Biochemist: The target is an SDR family oxidoreductase from Streptomycetaceae.

Target sequence: MWYSVQRTLSESLGDLNPVAVVTGASRGLGNSLGHAFQERGFTAVGAARSTSPCAGSALEHYSSLDVGDEQAVQSFADQVVDRFGRIDVWVNNAAVVDIFGVADGSSERWSQLISVNVLGVVHGCQAFARHVRGRPGPGVLVNLTAGSAKGARRGWGGYAATKAAVERITEAVAAEEQPAGLTAFSFSPGAMDTDMQRSLCDLPSDVFPDVHLFRERAGRGEIPSPGSVAGKLVEQAIEKLRADSGRVPL

Starting minibinder: VSLPKNNEPFSDAEQAVAEAVLEYVHEYGTDEDEEDAVRLVEAYREGDEEGFREALSRLLARL

A model of the two together, with the target as the first chain:
Amino acid sequence: MWYSVQRTLSESLGDLNPVAVVTGASRGLGNSLGHAFQERGFTAVGAARSTSPCAGSALEHYSSLDVGDEQAVQSFADQVVDRFGRIDVWVNNAAVVDIFGVADGSSERWSQLISVNVLGVVHGCQAFARHVRGRPGPGVLVNLTAGSAKGARRGWGGYAATKAAVERITEAVAAEEQPAGLTAFSFSPGAMDTDMQRSLCDLPSDVFPDVHLFRERAGRGEIPSPGSVAGKLVEQAIEKLRADSGRVPL
Amino acid sequence: VSLPKNNEPFSDAEQAVAEAVLEYVHEYGTDEDEEDAVRLVEAYREGDEEGFREALSRLLARL
Repeated sequence: MWYSVQRTLSESLGDLNPVAVVTGASRGLGNSLGHAFQERGFTAVGAARSTSPCAGSALEHYSSLDVGDEQAVQSFADQVVDRFGRIDVWVNNAAVVDIFGVADGSSERWSQLISVNVLGVVHGCQAFARHVRGRPGPGVLVNLTAGSAKGARRGWGGYAATKAAVERITEAVAAEEQPAGLTAFSFSPGAMDTDMQRSLCDLPSDVFPDVHLFRERAGRGEIPSPGSVAGKLVEQAIEKLRADSGRVPL
Repeated sequence: VSLPKNNEPFSDAEQAVAEAVLEYVHEYGTDEDEEDAVRLVEAYREGDEEGFREALSRLLARL
């Protein structure tokens, strides 16, 4: 088996379970990531701007956090360490989407994309890198990107630019922090039909009359299997965490 | 991804579906889907309930 709590029957201290932080965890992929970590024996700590996660969330630990606020991110990281002993994986998933032509977007819309999608990632990288430097053992940092980091479609230029910036930031952090035992990589989630179909089941029928057809599909087990994007990311993070834990320093 | 925080008039379910649909349009959308995605985001930012639901319904009908 995987990270079972039962693997250490005589040891049930919080610092014996690996700890994962996931930003943007109130709903969507971030919430699914938190659940996927928990299923694999992690203490998962979700964070997002909302005061609570979405209805139906099974996240055991959640904090309100604006990733655009540098001091808030550092304080959040310190609180997780105080409570659970360490952080082993940090996932920068928080991002906002906005769609407008480059020539048509206001400075406010541009600034909002940059503040959350770029600086929010930087703040997470800083907090986690400082933590990994200050304690023994490896750490894994995952930054969510998108396929559009390689090129942009009409209207997606601002969003794509922020994801390209995240890829460059991830490369830099990986090179800079490898000596401290931090492995950093970017992850492009692609389309996530699984979360969309489940969310369709929650839509009000009086607003979306055809929602019952999608609910019937969900009821027949037509929702995609647990091989979802969240599971793929979590397995990659676990693989890298295990590989680094077994390495002998030069 | 998420839409910017908007406490009203949109429910958590409406926001979650819109976010999922926008991710799908980003990866696989047609030109028609892109036009509706722009309208969806603009309606969301303006608090335009009718415009948001119309755009989202058109996108959902093509899934």

Structural biologist: All structures here are computed, so every effect on binding is a prediction rather than a measurement.

Biochemist: What happens with the binder swaps R45Q and R53K?

Structural biologist: R45, on helix 2, forms a salt bridge with target D98 and lies against the like-charged R109. R53, on helix 3, touches target V207 and F208. The pair is predicted to weaken binding. The variant cannot be placed reliably, so contacts offer no explanation.

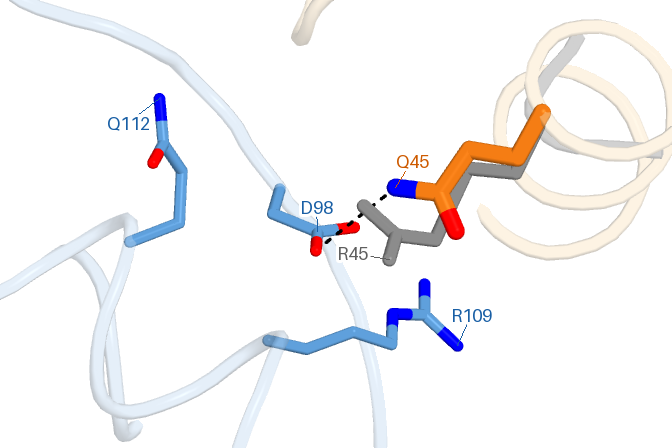
R45Q near target D98, R109 and Q112, with the old side chain gray, the new one orange and target residues blue. Each close-up shows one of several predicted models, with close polar atoms joined by dashes; the text goes by what most predictions agree on, which may be fewer bonds.

Biochemist: And R45W alone?

Structural biologist: This removes the same salt bridge, and predicted binding is essentially unchanged. Tryptophan hydrogen-bonds to target D98 and rests against E108 and R109, which may compensate.

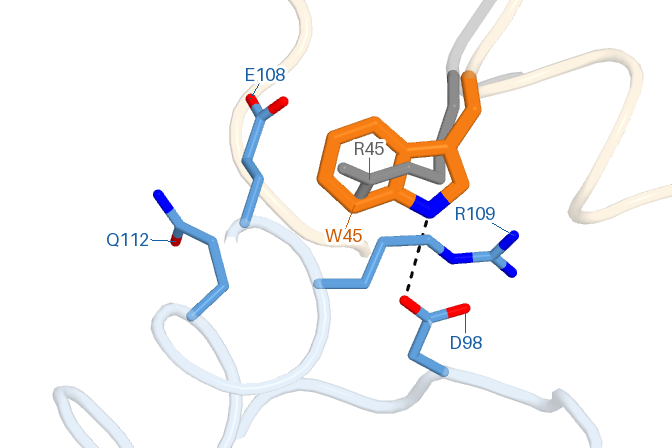
R45W beside target D98, E108, R109 and Q112.

Biochemist: What about R45L with R53E?

Structural biologist: Replacing the arginines facing target D98 and F208 this way scores level with the start. L45 touches target R109, while E53 has no stable partner. Neither arginine seems essential, and the starting design remains the baseline.

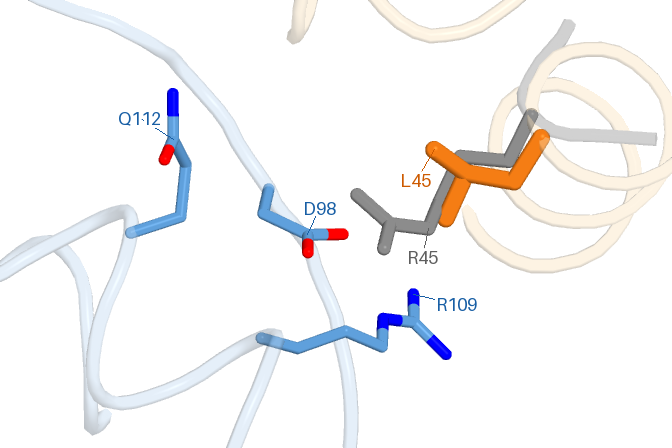
R45L beside target D98, R109 and Q112.

Biochemist: How do H26F and V38R fare?

Structural biologist: H26, on helix 1, hydrogen-bonds to target S148 and lies against W156 and Y159. V38, on helix 2, grazes target I99. The pair is predicted to strengthen binding and becomes the baseline. F26 nestles among target A146, W156, Y159 and A160, while R38 meets I99 more fully. That largely nonpolar pocket plausibly suits phenylalanine better than histidine, though either swap could be responsible.

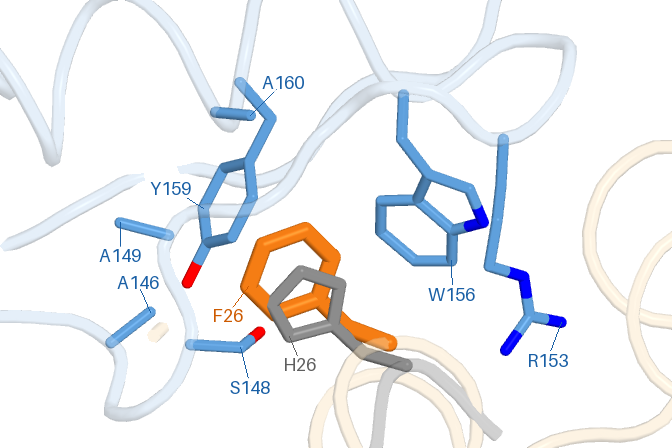
H26F among target A146, S148, W156, Y159 and A160.

Biochemist: What does V17M do?

Structural biologist: V17, on helix 1, sits against target S199, L200 and L203. The swap comes out about even and is not kept. Methionine also reaches target M196, but binder L60 loses target L200, so the changes may cancel.

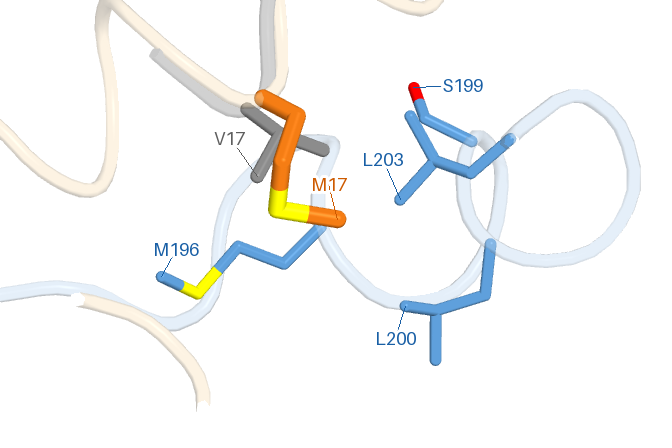
V17M beside target M196, S199, L200 and L203.

Biochemist: And L22A?

Structural biologist: L22, on helix 1, touches target V97. Shortening it is predicted to diminish binding. Alanine still reaches V97 but probably buries less nonpolar surface, and leucine stays.

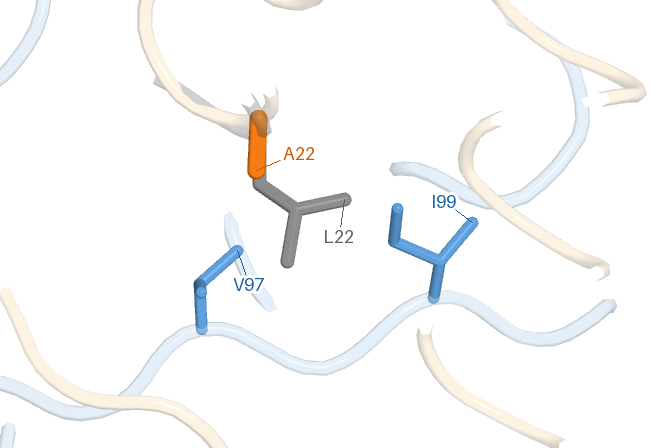
L22A near target V97 and I99.

Biochemist: What about Y24Q with R45K?

Structural biologist: Y24, on helix 1, has no consistent target contact, while R45 pairs with target D98. This trial scores below the baseline. Lysine preserves the salt bridge, and Q24 only skims target A191, M192 and I223. Since position 45 tolerates more drastic changes, losing the tyrosine is the likelier cause, but it is not tested alone.

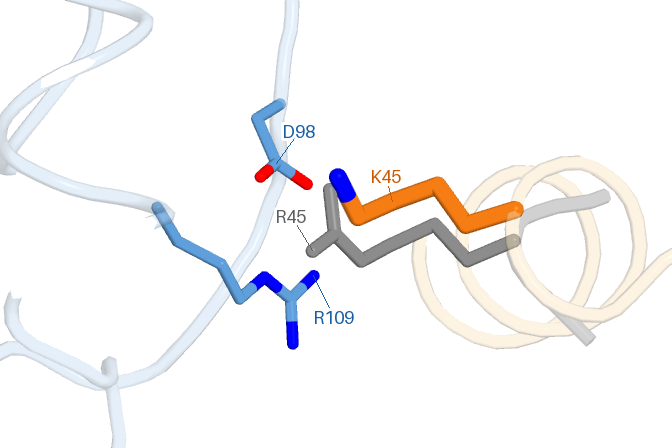
R45K beside target D98 and R109.

Biochemist: How does V25F turn out?

Structural biologist: V25, on helix 1, touches target W156, and its backbone hydrogen-bonds to target R153. The swap is predicted to stabilize the complex and is carried forward. F25 keeps the backbone bond but no longer leans on W156. Binder D31 and E34 now engage target R154, with E34 giving up its salt bridge to R153. The benefit may therefore be indirect, arising from how the neighbors settle.

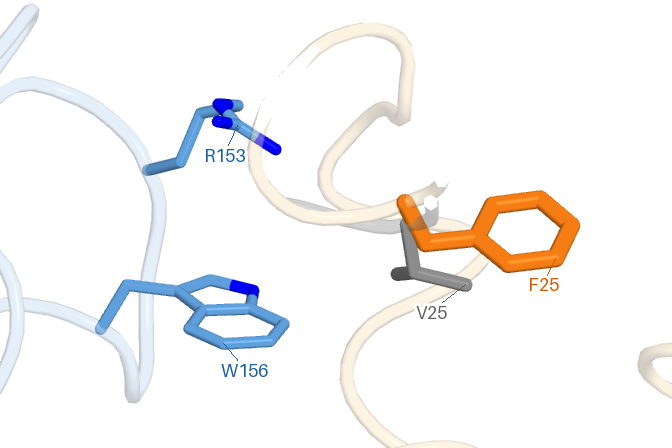
V25F beside target R153 and W156.

Biochemist: And D12L with G29E?

Structural biologist: D12, on helix 1, brushes target R27, C54 and A55. G29, in the loop after that helix, hydrogen-bonds through its backbone to target R153. The variant comes out far behind in the prediction, with no dependable binding arrangement. Glycine can adopt backbone angles that other residues resist, so the turn may need it, although D12L could contribute.

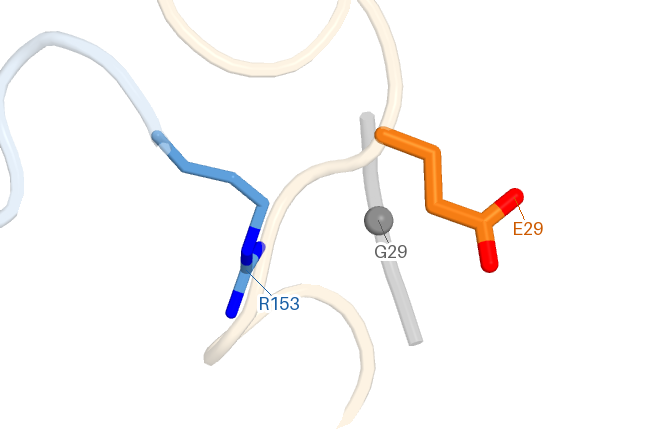
G29E overlaid on the baseline's pose, near target R153.

Biochemist: What comes of V1M with E34D?

Structural biologist: V1, at the binder's tip, contacts target A95, V96, V97 and Y159. E34, on helix 2, rests against target R154. Together the swaps are predicted to boost binding, and both join the baseline. M1 touches target V97 and Y159, and binder L3 now meets V97 too. D34 forms a salt bridge with target R153 and a hydrogen bond with W156. The shorter acid may position its charge better, but the credit cannot be divided.

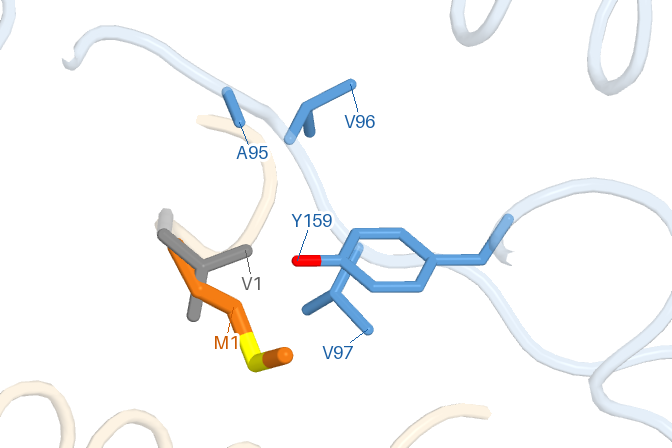
V1M beside target A95, V96, V97 and Y159.

Biochemist: And K5Y?

Structural biologist: K5, in the opening loop, only grazes target R49. Predicted binding holds about steady. Tyrosine's contact is just as glancing, suggesting a peripheral position, and the baseline keeps lysine.

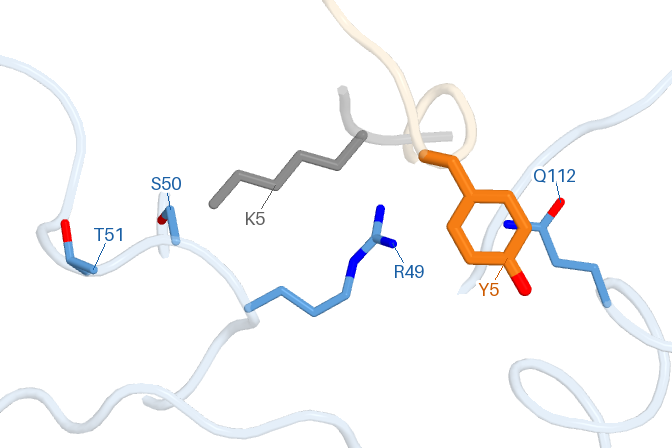
K5Y near target R49, S50, T51 and Q112.

Biochemist: What about Q15F with L22Y?

Structural biologist: Both are on helix 1, where Q15 hydrogen-bonds to target R27 and L22 now lies against target W156. The pair is predicted to destabilize the complex severely, and no trustworthy placement emerges. Phenylalanine cannot make glutamine's side-chain hydrogen bonds, and tyrosine may crowd the space leucine fills. Either could matter.

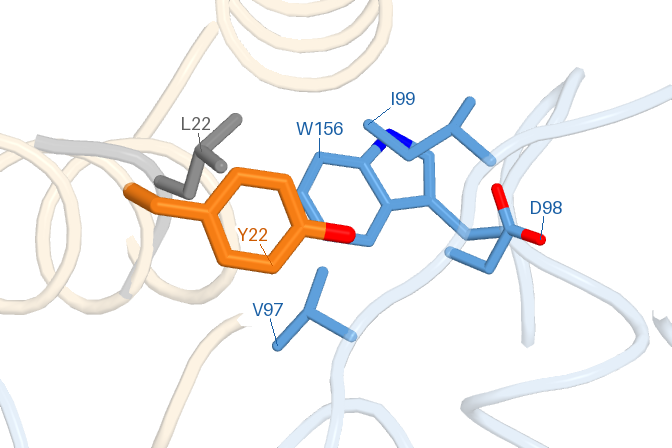
L22Y near target V97, D98, I99 and W156.

Biochemist: How do P4V and R38V fare?

Structural biologist: P4, in the opening loop, lightly touches target V96 and V97, while R38 lies on target I99. This trial scores far below the baseline. V4 meets target Q112 and V38 still touches I99, but binder Q15 loses its hydrogen bond to target R27. Proline's rigidity or arginine's reach may help seat the binder; the contacts do not settle which.

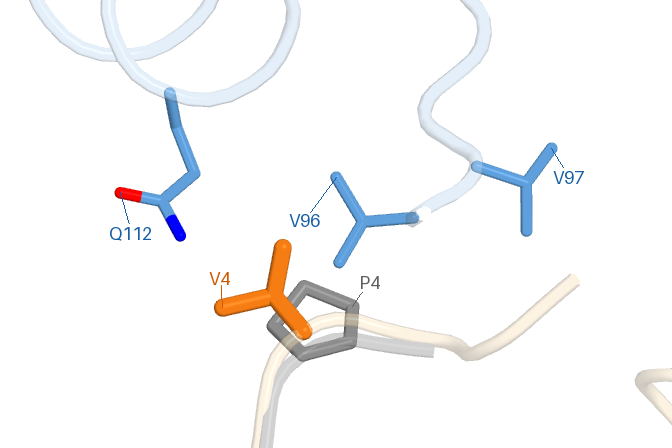
P4V near target V96, V97 and Q112.

Biochemist: What does M1Q do?

Structural biologist: M1 rests against target V97 and Y159. The swap is predicted to weaken binding. Glutamine makes only faint contact with target N93, A95, Y159 and K163. It resembles methionine in size but is polar, and both valine and methionine fit closely here, so the site seems to prefer nonpolar side chains.

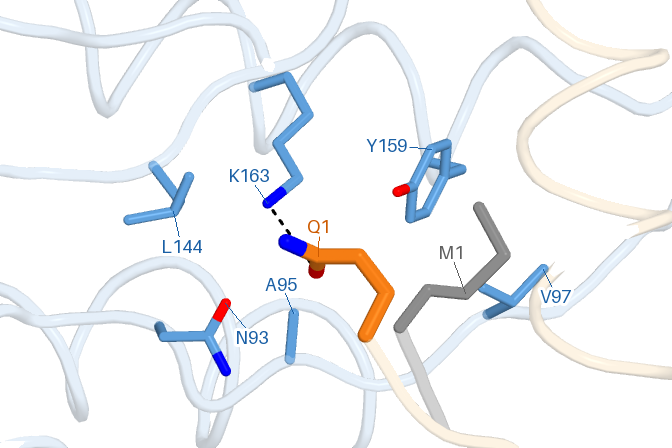
M1Q among target N93, A95, V97, Y159 and K163.

Biochemist: And G29K?

Structural biologist: G29 offers its backbone to target R153. Replacing it is predicted to diminish binding sharply. Lysine makes no lasting target contact, and binder E27 loses its hydrogen bond to the backbone of target G147. Repulsion from R153 is conceivable, but the variant carrying glutamate here also falls far behind. A turn that needs glycine would fit both results.

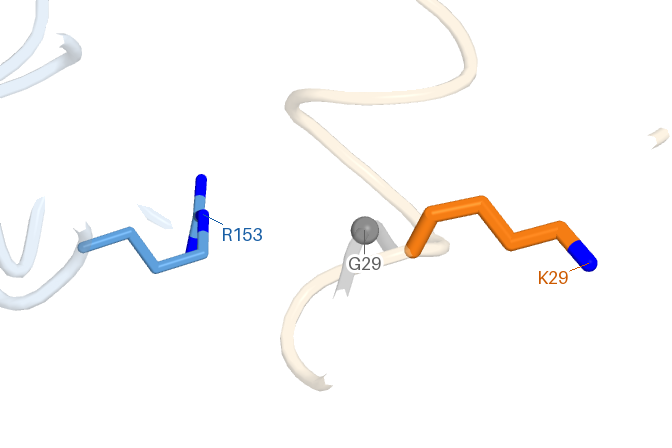
G29K near target R153.

Biochemist: Which design is best overall?

Structural biologist: The one carrying V1M, V25F, H26F, E34D and V38R, which comes out far ahead of the start in the prediction and has a confidently modelled interface.

Its sequence: MSLPKNNEPFSDAEQAVAEAVLEYFFEYGTDEDDEDARRLVEAYREGDEEGFREALSRLLARL

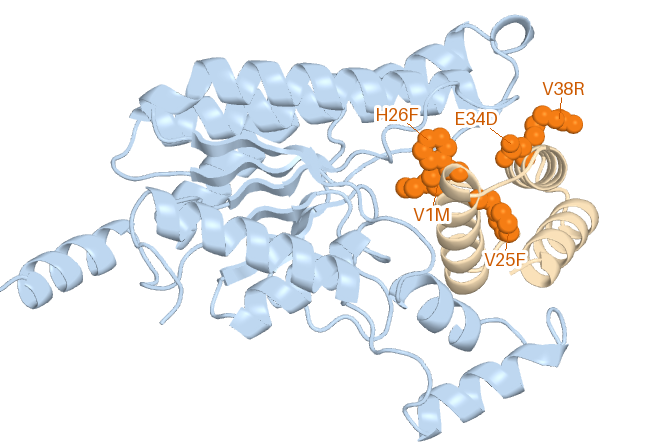
The final complex, with the target pale blue, the binder pale orange and side chains that differ from the start as orange spheres.

Biochemist: So what does this target want from a binder?

Structural biologist: The predictions favor nonpolar side chains around target V97, W156 and Y159: methionine at binder position 1, leucine at 22 and phenylalanine at 26. Near target R153 they favor phenylalanine at 25, glycine at 29 and a short acid at 34, and over target I99, arginine at 38. F26, D34 and R38 each arrive with a partner swap, so their individual value is less certain.

The modelled interface also uses backbone hydrogen bonds from binder S2 to target A95 and V97, polar contacts from binder Q15 and E19 to target R27, and nonpolar contacts from binder V17, A20 and helix 3 along target M196 to F208. Binder positions 5, 17 and 45 tolerate some change without predicted gain.

Above all, the predictions argue against replacing G29. They also disfavor a polar residue at position 1 and shrinking L22, and, on the evidence of paired swaps only, aromatic rings at 15 and 22 or giving up P4 or Y24.